Side-chain substitutions in a minibinder against an LprI-like protein

The starting design is a largely helical minibinder of 86 residues, set against the helices and a loop of the lysozyme inhibitor LprI-like N-terminal domain-containing protein from Enterobacteriaceae. All structures and binding outcomes here come from computation, and none has been measured.

Target sequence: MKKIVFLFSTLLISHTLMAADQKDITADNAVDQCLDRYYEFSSECLEDLNEKTEAELKKAYETKLKALERVDYTKWWMGDEDRKKRMIEAFRKSQRGWLTYRDSYCEVATIGEQETHFIGAAWTGCTINMNKRRIKEIQLIVVETTR

Starting design: MRRFERIEEYAASFDSFADFLEEVAEVFPEQREYYERRGFFDGGEYDYDADEEDDELIWSPFSPRRIFIRLLLNHDTLWDVVERRQ

This is the structural model for those sequences.
């Protein structure tokens, strides 16, 4: 039966678990499962993960883009079609810039796996984790006013 | 990344990524069904030298980035091809 010592350890574990949810950017359970199941033949499994995470990011981007396109600019104080067009183009530009940022970031983040059999898995893990973070950023853009 | 750079250089010596994969499939015939199932031979349908701001190119499964990832994912098999041919 666990006692007060485990309660103190539980508090430390809870704080550590909250920080440890942010493992290195290349770590991903699904990537580990590909490697555990298929070893050196993991390329198709990893390709599936890359397809999935890119599709999820694309969906989040396109969903938000459609929401921006539906904005009724006639409700803006000095709204016109050009201002709406510039807002939408700013969103497109932000995504293109972020994709460049992701690739530069993942090149650095995979430095520990350079010249190893695991370089492709590391890039895949980095892609998954970066895409999840970007999806959250996109979802934080609130299009509908609460006023 | 010396080995990976040589893989990239060898792949770039072909007219297209699809032509490179045909060479790989000649050395390792079992890879052909995999490449066909995944549509990897379709890469010649996209001109990745086109304007890089095209949204279709950015999300393409045959973008330069996606090709780069595929080379990384398959580097051991591709290295065996490079060694045999060089």
């Amino acid at each position: 039966m666990k006692k007060i010592v485990f309660l103190f350890s539980t508090l430390l574990i809870s704080h550590t678990l909250m920080a440890a949810d942010q493992k290195d950017i290349t770590a991903d359970n699904a990537v580990d499962q590909c490697l555990d199941r298929y070893y050196e033949f993991s390329s198709e499994c990893l390709e599936d993960l890359n397809e999935k995470t890119e599709a999820e990011l694309k969906k989040a981007y396109e969903t938000k883009l459609k929401a921006l396109e539906r904005v009724d600019y006639t409700k803006w104080w000095m709204g016109d079609e050009d201002r709406k067009k510039r807002m939408i183009e700013a969103f497109r530009k932000s995504q293109r810039g972020w994709l460049t940022y992701r690739d530069s970031y993942c090149e650095v983040a995979t430095i520990g796996e350079q010249e190893t059999h695991f370089i492709g898995a590391a890039w895949t893990g980095c892609t998954i984790n970066m895409n999840k973070r970007r999806i959250k950023e996109i979802q934080l853009i609130v299009v509908e006013t609460t006023r | 990344m010396r080995r990976f750079e040589r893989i990239e250089e060898y792949a770039a010596s072909f007219d297209s990524f699809a032509d490179f994969l045909e060479e790989v499939a000649e050395v390792f015939p079992e890879q052909r069904e995999y490449y066909e199932r995944r549509g990897f031979f379709d890469g010649g349908e996209y001109d990745y030298d086109a304007d890089e701001e095209d949204d279709e190119l950015i999300w393409s499964p045959f973008s330069p980035r996606r090709i780069f990832i595929r080379l990384l994912l398959n580097h051991d098999t591709l290295w065996d091809v490079v060694e045999r041919r060089q």

Binder helix 3 faces an acidic patch, where Tyr34, Arg37 and Arg38 meet target Glu44, Asp48 and Glu51. On helix 4, Asp55 pairs with target Arg92, Ile58 rests on target Arg96 and Leu99, and Trp59 lies against target Leu57, Lys58 and Tyr61. Helix 5 gathers Phe68, Ile69 and Leu72 around target Trp123 and brings Asp76 to target His117. Substitutions always refer to the binder, and the starting design is the first running best.

1. R38Y comes out far behind the start in the prediction. On helix 3, Arg38 lies against target Glu44 and forms salt bridges with Asp48 and Glu51. With tyrosine, the binder cannot be placed reliably. A neutral ring probably cannot replace a positive charge among these carboxylates.

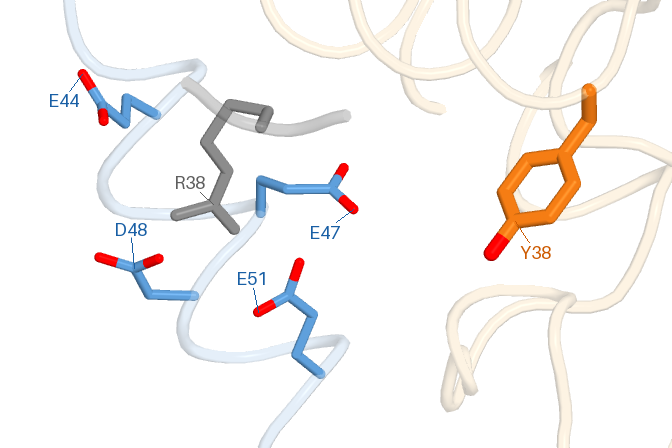
R38Y, laid onto the earlier design's pose, with the old side chain gray, the new one orange and target Glu44, Glu47, Asp48 and Glu51 blue. Only one of the repeated predictions is pictured each time, with dashes for its possible hydrogen bonds; a bond that most other predictions lack is treated as absent in the text.

2. R3H with R37K leaves the design behind the running best in the prediction. On helix 1, Arg3 only grazes target Glu115, and histidine makes no lasting contact. On helix 3, Lys37 preserves the arginine's salt bridge to target Glu44. These small differences do not explain the loss.

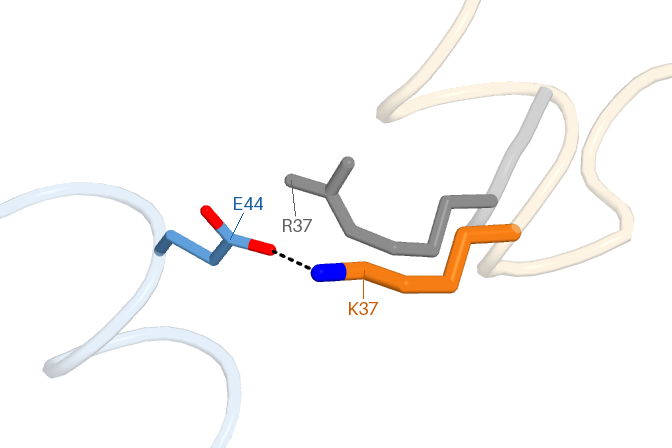
R37K beside target Glu44.

3. With Y34F and Q86R, the design falls far behind in the prediction. Tyr34 of helix 3 rests on target Glu44, while the binder's terminal Gln86 has no stable partner, and the variant has no dependable pose. Losing a hydroxyl beside the acidic patch is a plausible cause, but neither substitution is tested alone.

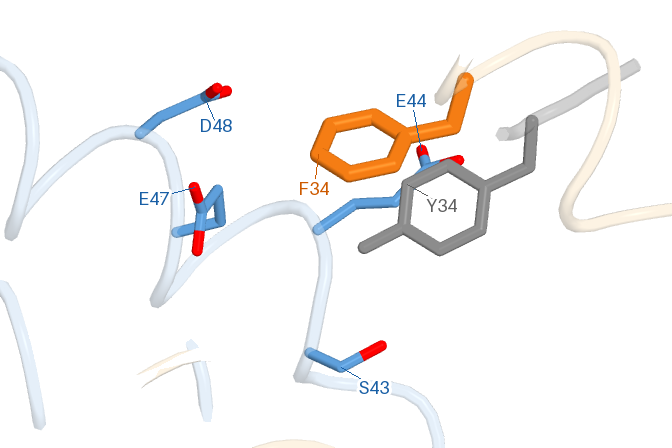
Y34F with target Ser43, Glu44, Glu47 and Asp48.

4. The prediction puts R70N with L72Y far behind. On helix 5, Arg70 pairs with target Glu47, and Leu72 fits against target Ile119 and Trp123. The variant's placement is too uncertain to read new contacts. Asparagine removes a charge and tyrosine adds bulk at a hydrophobic contact, so either could be responsible.

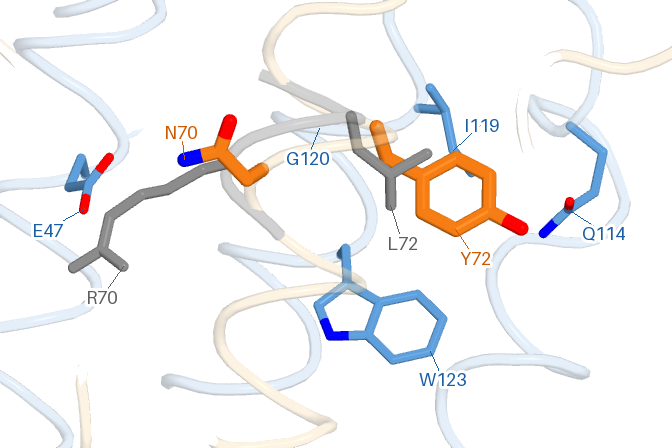
R70N and L72Y among target Glu47, Gln114, Ile119, Gly120 and Trp123.

5. F40W and H75Y together come out ahead in the prediction, and both are carried forward. In a binder loop, Trp40 lies on target Glu47 as phenylalanine does, with a broader ring. On helix 5, His75 touches target His117, whereas Tyr75 has no settled contact in this model. Elsewhere, target Glu47 gains bonds to binder Arg38 and Asn74 while losing its salt bridge to Arg70, and binder Trp59 reaches target Gln95. The gain may reflect this rearrangement, and the credit belongs to the pair.

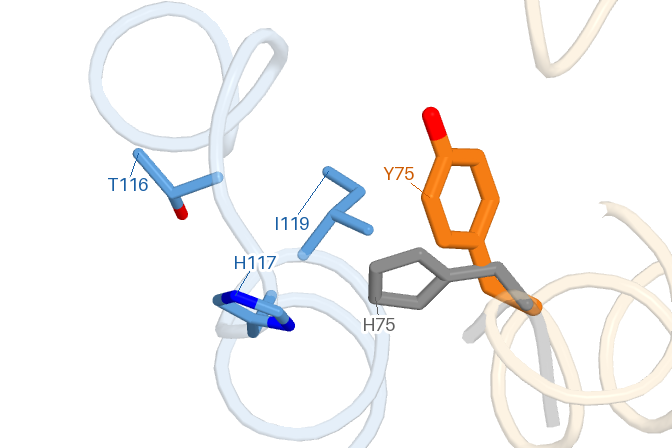
H75Y near target Thr116, His117 and Ile119.

6. D76E lands far behind the new running best in the prediction. Asp76 of helix 5 hydrogen-bonds to target His117, while glutamate merely leans on it. Binder Arg38 also loses a salt bridge to target Glu44, although helix 1 gains contacts. Since the charge is unchanged, the extra methylene probably carries the carboxylate out of bonding position.

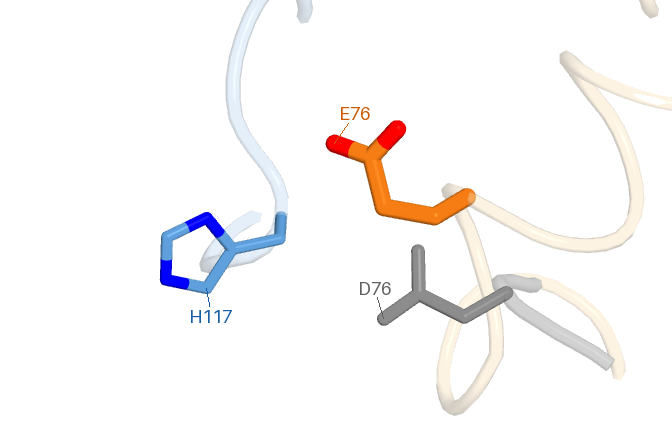
D76E beside target His117.

7. I69Q moves the design ahead in the prediction and joins the running best. Ile69 of helix 5 sits against target Asn50 and Trp123, whereas glutamine hydrogen-bonds to target Glu54. An amide seems to suit this partly polar spot. Binder Arg2, Arg3 and Glu53 also gain hydrogen bonds to target Gln114, Glu115 and Arg92 respectively, while some bonds to target Glu47 disappear, so the benefit may not be wholly local.

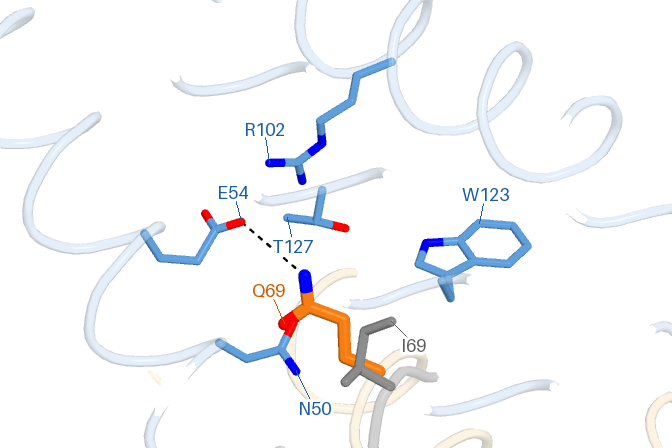
I69Q with target Asn50, Glu54, Arg102, Trp123 and Thr127.

8. R2T with Y75Q comes out about level in the prediction, and neither is kept. Near the binder's N-terminus, Thr2 retains the arginine's contact with target Glu115 but not its hydrogen bond to Gln114. Binder Tyr75 by now hydrogen-bonds to target Glu115 and rests against it and Ile119, while glutamine only brushes target Thr116 and Ile119. The lost interactions appear to contribute little.

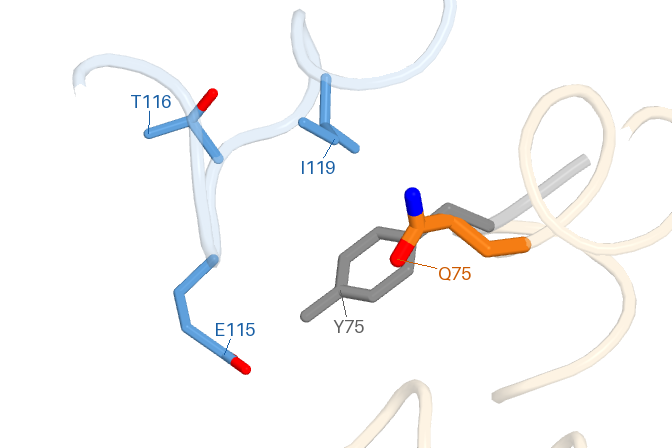
Y75Q near target Glu115, Thr116 and Ile119.

9. With R65Q, the design drops behind in the prediction. Arg65 of helix 5 lies along target Leu99, hydrogen-bonds to Thr100 and forms a salt bridge with Asp103, despite the nearby positive charge of target Arg102. Glutamine keeps only a packing contact with Asp103. Losing the longer side chain's contacts seems to outweigh any relief from repulsion.

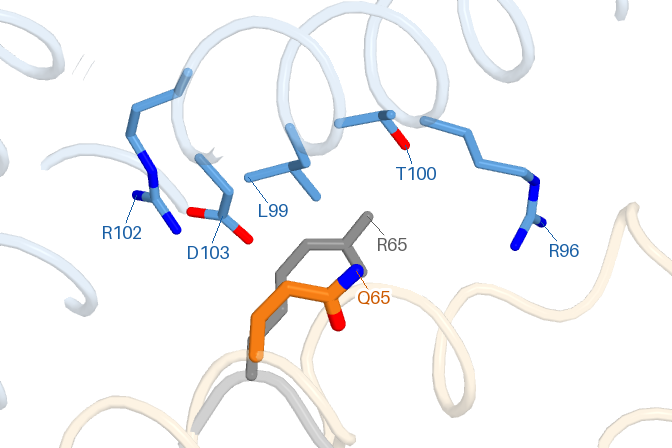
R65Q among target Arg96, Leu99, Thr100, Arg102 and Asp103.

10. F4L and D55P finish far behind in the prediction. On helix 1, both Phe4 and Leu4 only skim the target loop around Glu115. On helix 4, Asp55 hydrogen-bonds to target Tyr61 and pairs with Arg92, while proline simply rests on Arg92. Binder Glu53 also loses its backbone hydrogen bond to that arginine. Proline lacks the charge and can disturb a helix, making D55P the likelier cause, though it is not isolated.

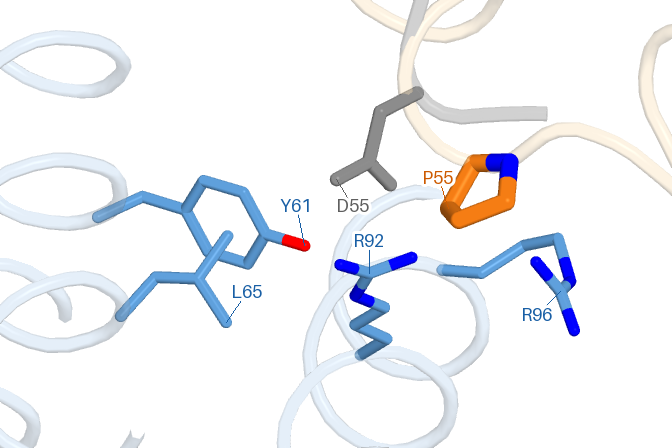
D55P with target Tyr61, Leu65, Arg92 and Arg96.

11. The prediction places R2Y with W40Y behind the running best. Binder Tyr2 exchanges the arginine's hydrogen bond to target Gln114 for a backbone bond to Glu115. Binder Tyr40 keeps the tryptophan's contact with target Glu47 and adds a hydrogen bond. That glutamate also gains binder Tyr34 and Arg38 as partners but loses Arg66. The contacts offer no clear explanation, and new hydrogen bonds evidently do not guarantee a gain.

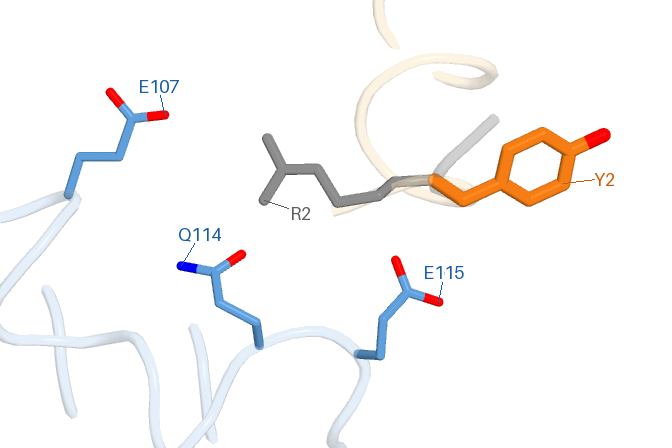
R2Y near target Glu107, Gln114 and Glu115.

12. R37N combined with Y75S comes out behind in the prediction. Binder Arg37 pairs with target Glu44, and Tyr75 engages target Glu115 and Ile119, but neither shorter replacement holds a contact. Since glutamine is tolerated at position 75 in design 8, the lost salt bridge is the stronger suspect, although serine may carry its own cost.

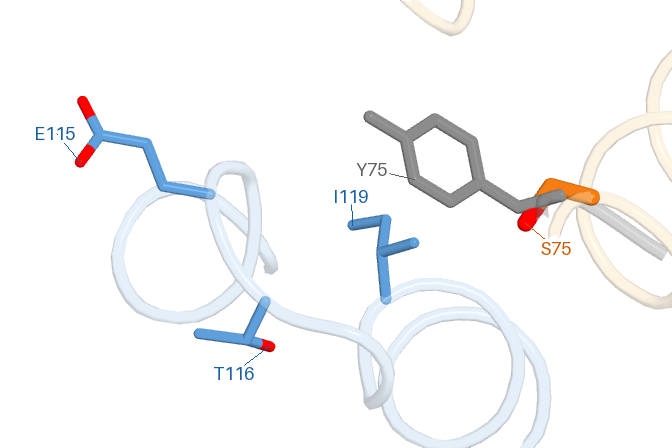
Y75S near target Glu115, Thr116 and Ile119.

13. R2T alone runs about even with the running best in the prediction and is not adopted. Binder Thr2 again stays against target Glu115 and gives up the hydrogen bond to Gln114, which suggests that this bond is dispensable.

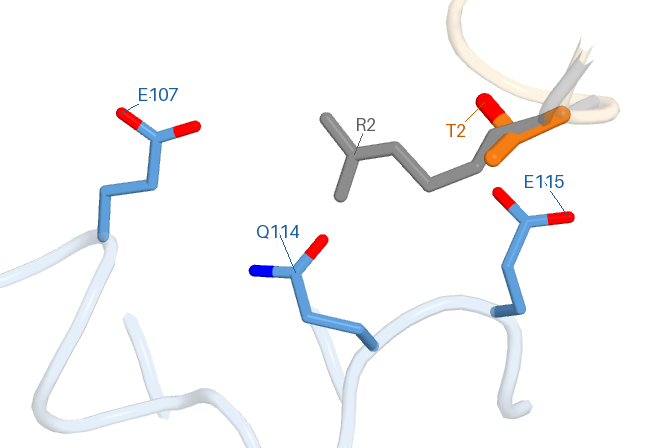
R2T with target Glu107, Gln114 and Glu115.

14. R2T with F68R comes out ahead in the prediction, and both enter the running best. Binder Thr2 behaves as before. On helix 5, Phe68 lies on target Trp123, whereas arginine forms a salt bridge with target Glu107. Because R2T alone changes little, F68R probably supplies the gain, by bringing a positive charge within reach of an acid beside the tryptophan.

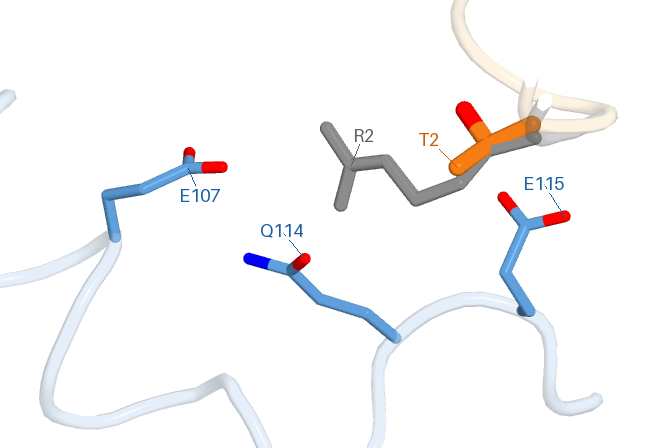
R2T beside target Glu107, Gln114 and Glu115.

15. T2S and E53D leave the prediction essentially level, so the running best stands. Binder Ser2 touches target Glu115 more lightly than threonine does. In the loop before helix 4, Asp53 keeps the glutamate's contacts with target Arg92 and Arg96 and adds a salt bridge to Arg96. Meanwhile, binder Arg68 loses its bridge to target Glu107, so gain and loss may cancel.

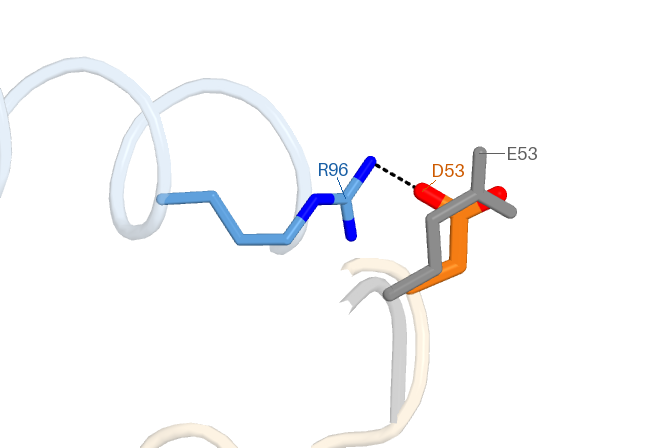
E53D beside target Arg96.

16. R65Y roughly ties with the running best in the prediction and is not carried forward. Binder Arg65 now pairs with target Glu54 while lying on Leu99, near Arg102. Tyrosine gives up the charge but rests on target Leu99 and Asp103 and hydrogen-bonds to Thr100. Read alongside glutamine in design 9, this suggests that reaching Leu99 matters more here than being positive.

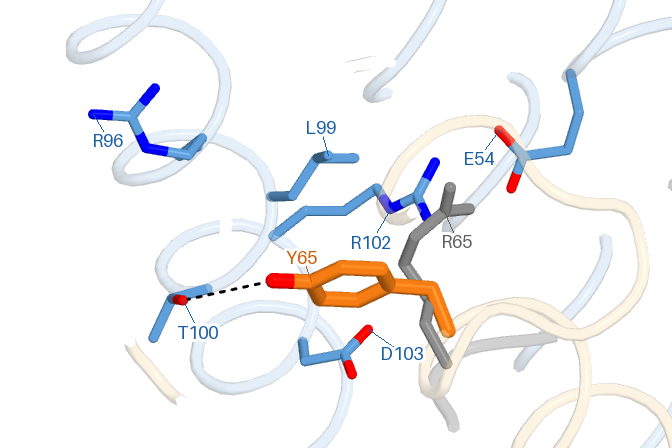
R65Y among target Glu54, Arg96, Leu99, Thr100, Arg102 and Asp103.

The overall best is design 14, which carries R2T, F40W, F68R, I69Q and H75Y. It comes out far ahead of the start in the prediction, with a confidently modelled interface.

Final design: MTRFERIEEYAASFDSFADFLEEVAEVFPEQREYYERRGWFDGGEYDYDADEEDDELIWSPFSPRRIRQRLLLNYDTLWDVVERRQ

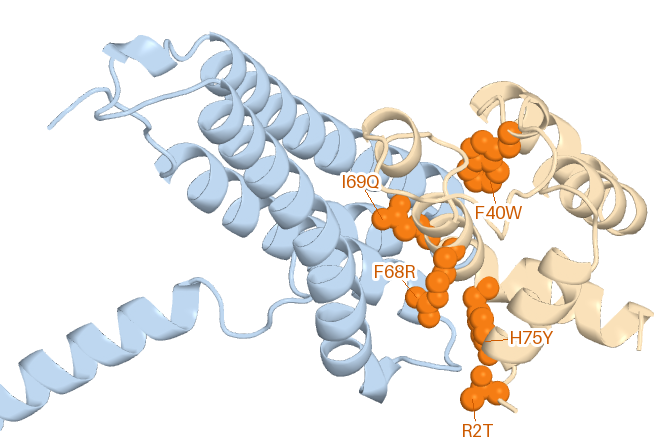
The whole final complex, with the target pale blue, the binder pale orange and the side chains that differ from the start as orange spheres.

Against this target, the predictions favor arginines at binder positions 37 and 38, facing target Glu44, Asp48 and Glu51, with binder Tyr34 and Trp40 alongside. On helix 4, they favor Asp55 against target Tyr61 and Arg92. Binder Ile58, Trp59 and Leu73 provide nonpolar packing in both the starting and final models, though none is varied.

On helix 5, the predictions favor a large side chain at 65 that reaches target Leu99, arginine at 68 near target Glu107, leucine at 72 on target Trp123, and the short aspartate at 76 for target His117. They also favor glutamine at 69, although its bond to target Glu54 does not persist in the final model. Binder positions 2 and 75 appear more permissive.

The clearest things to avoid, by these predictions, are replacing binder Arg38 with a neutral ring, lengthening Asp76 and shortening Arg65 to glutamine. Phenylalanine at 34, asparagine at 37 or 70, proline at 55 and tyrosine at 72 are also suspect, although each appears only alongside another substitution.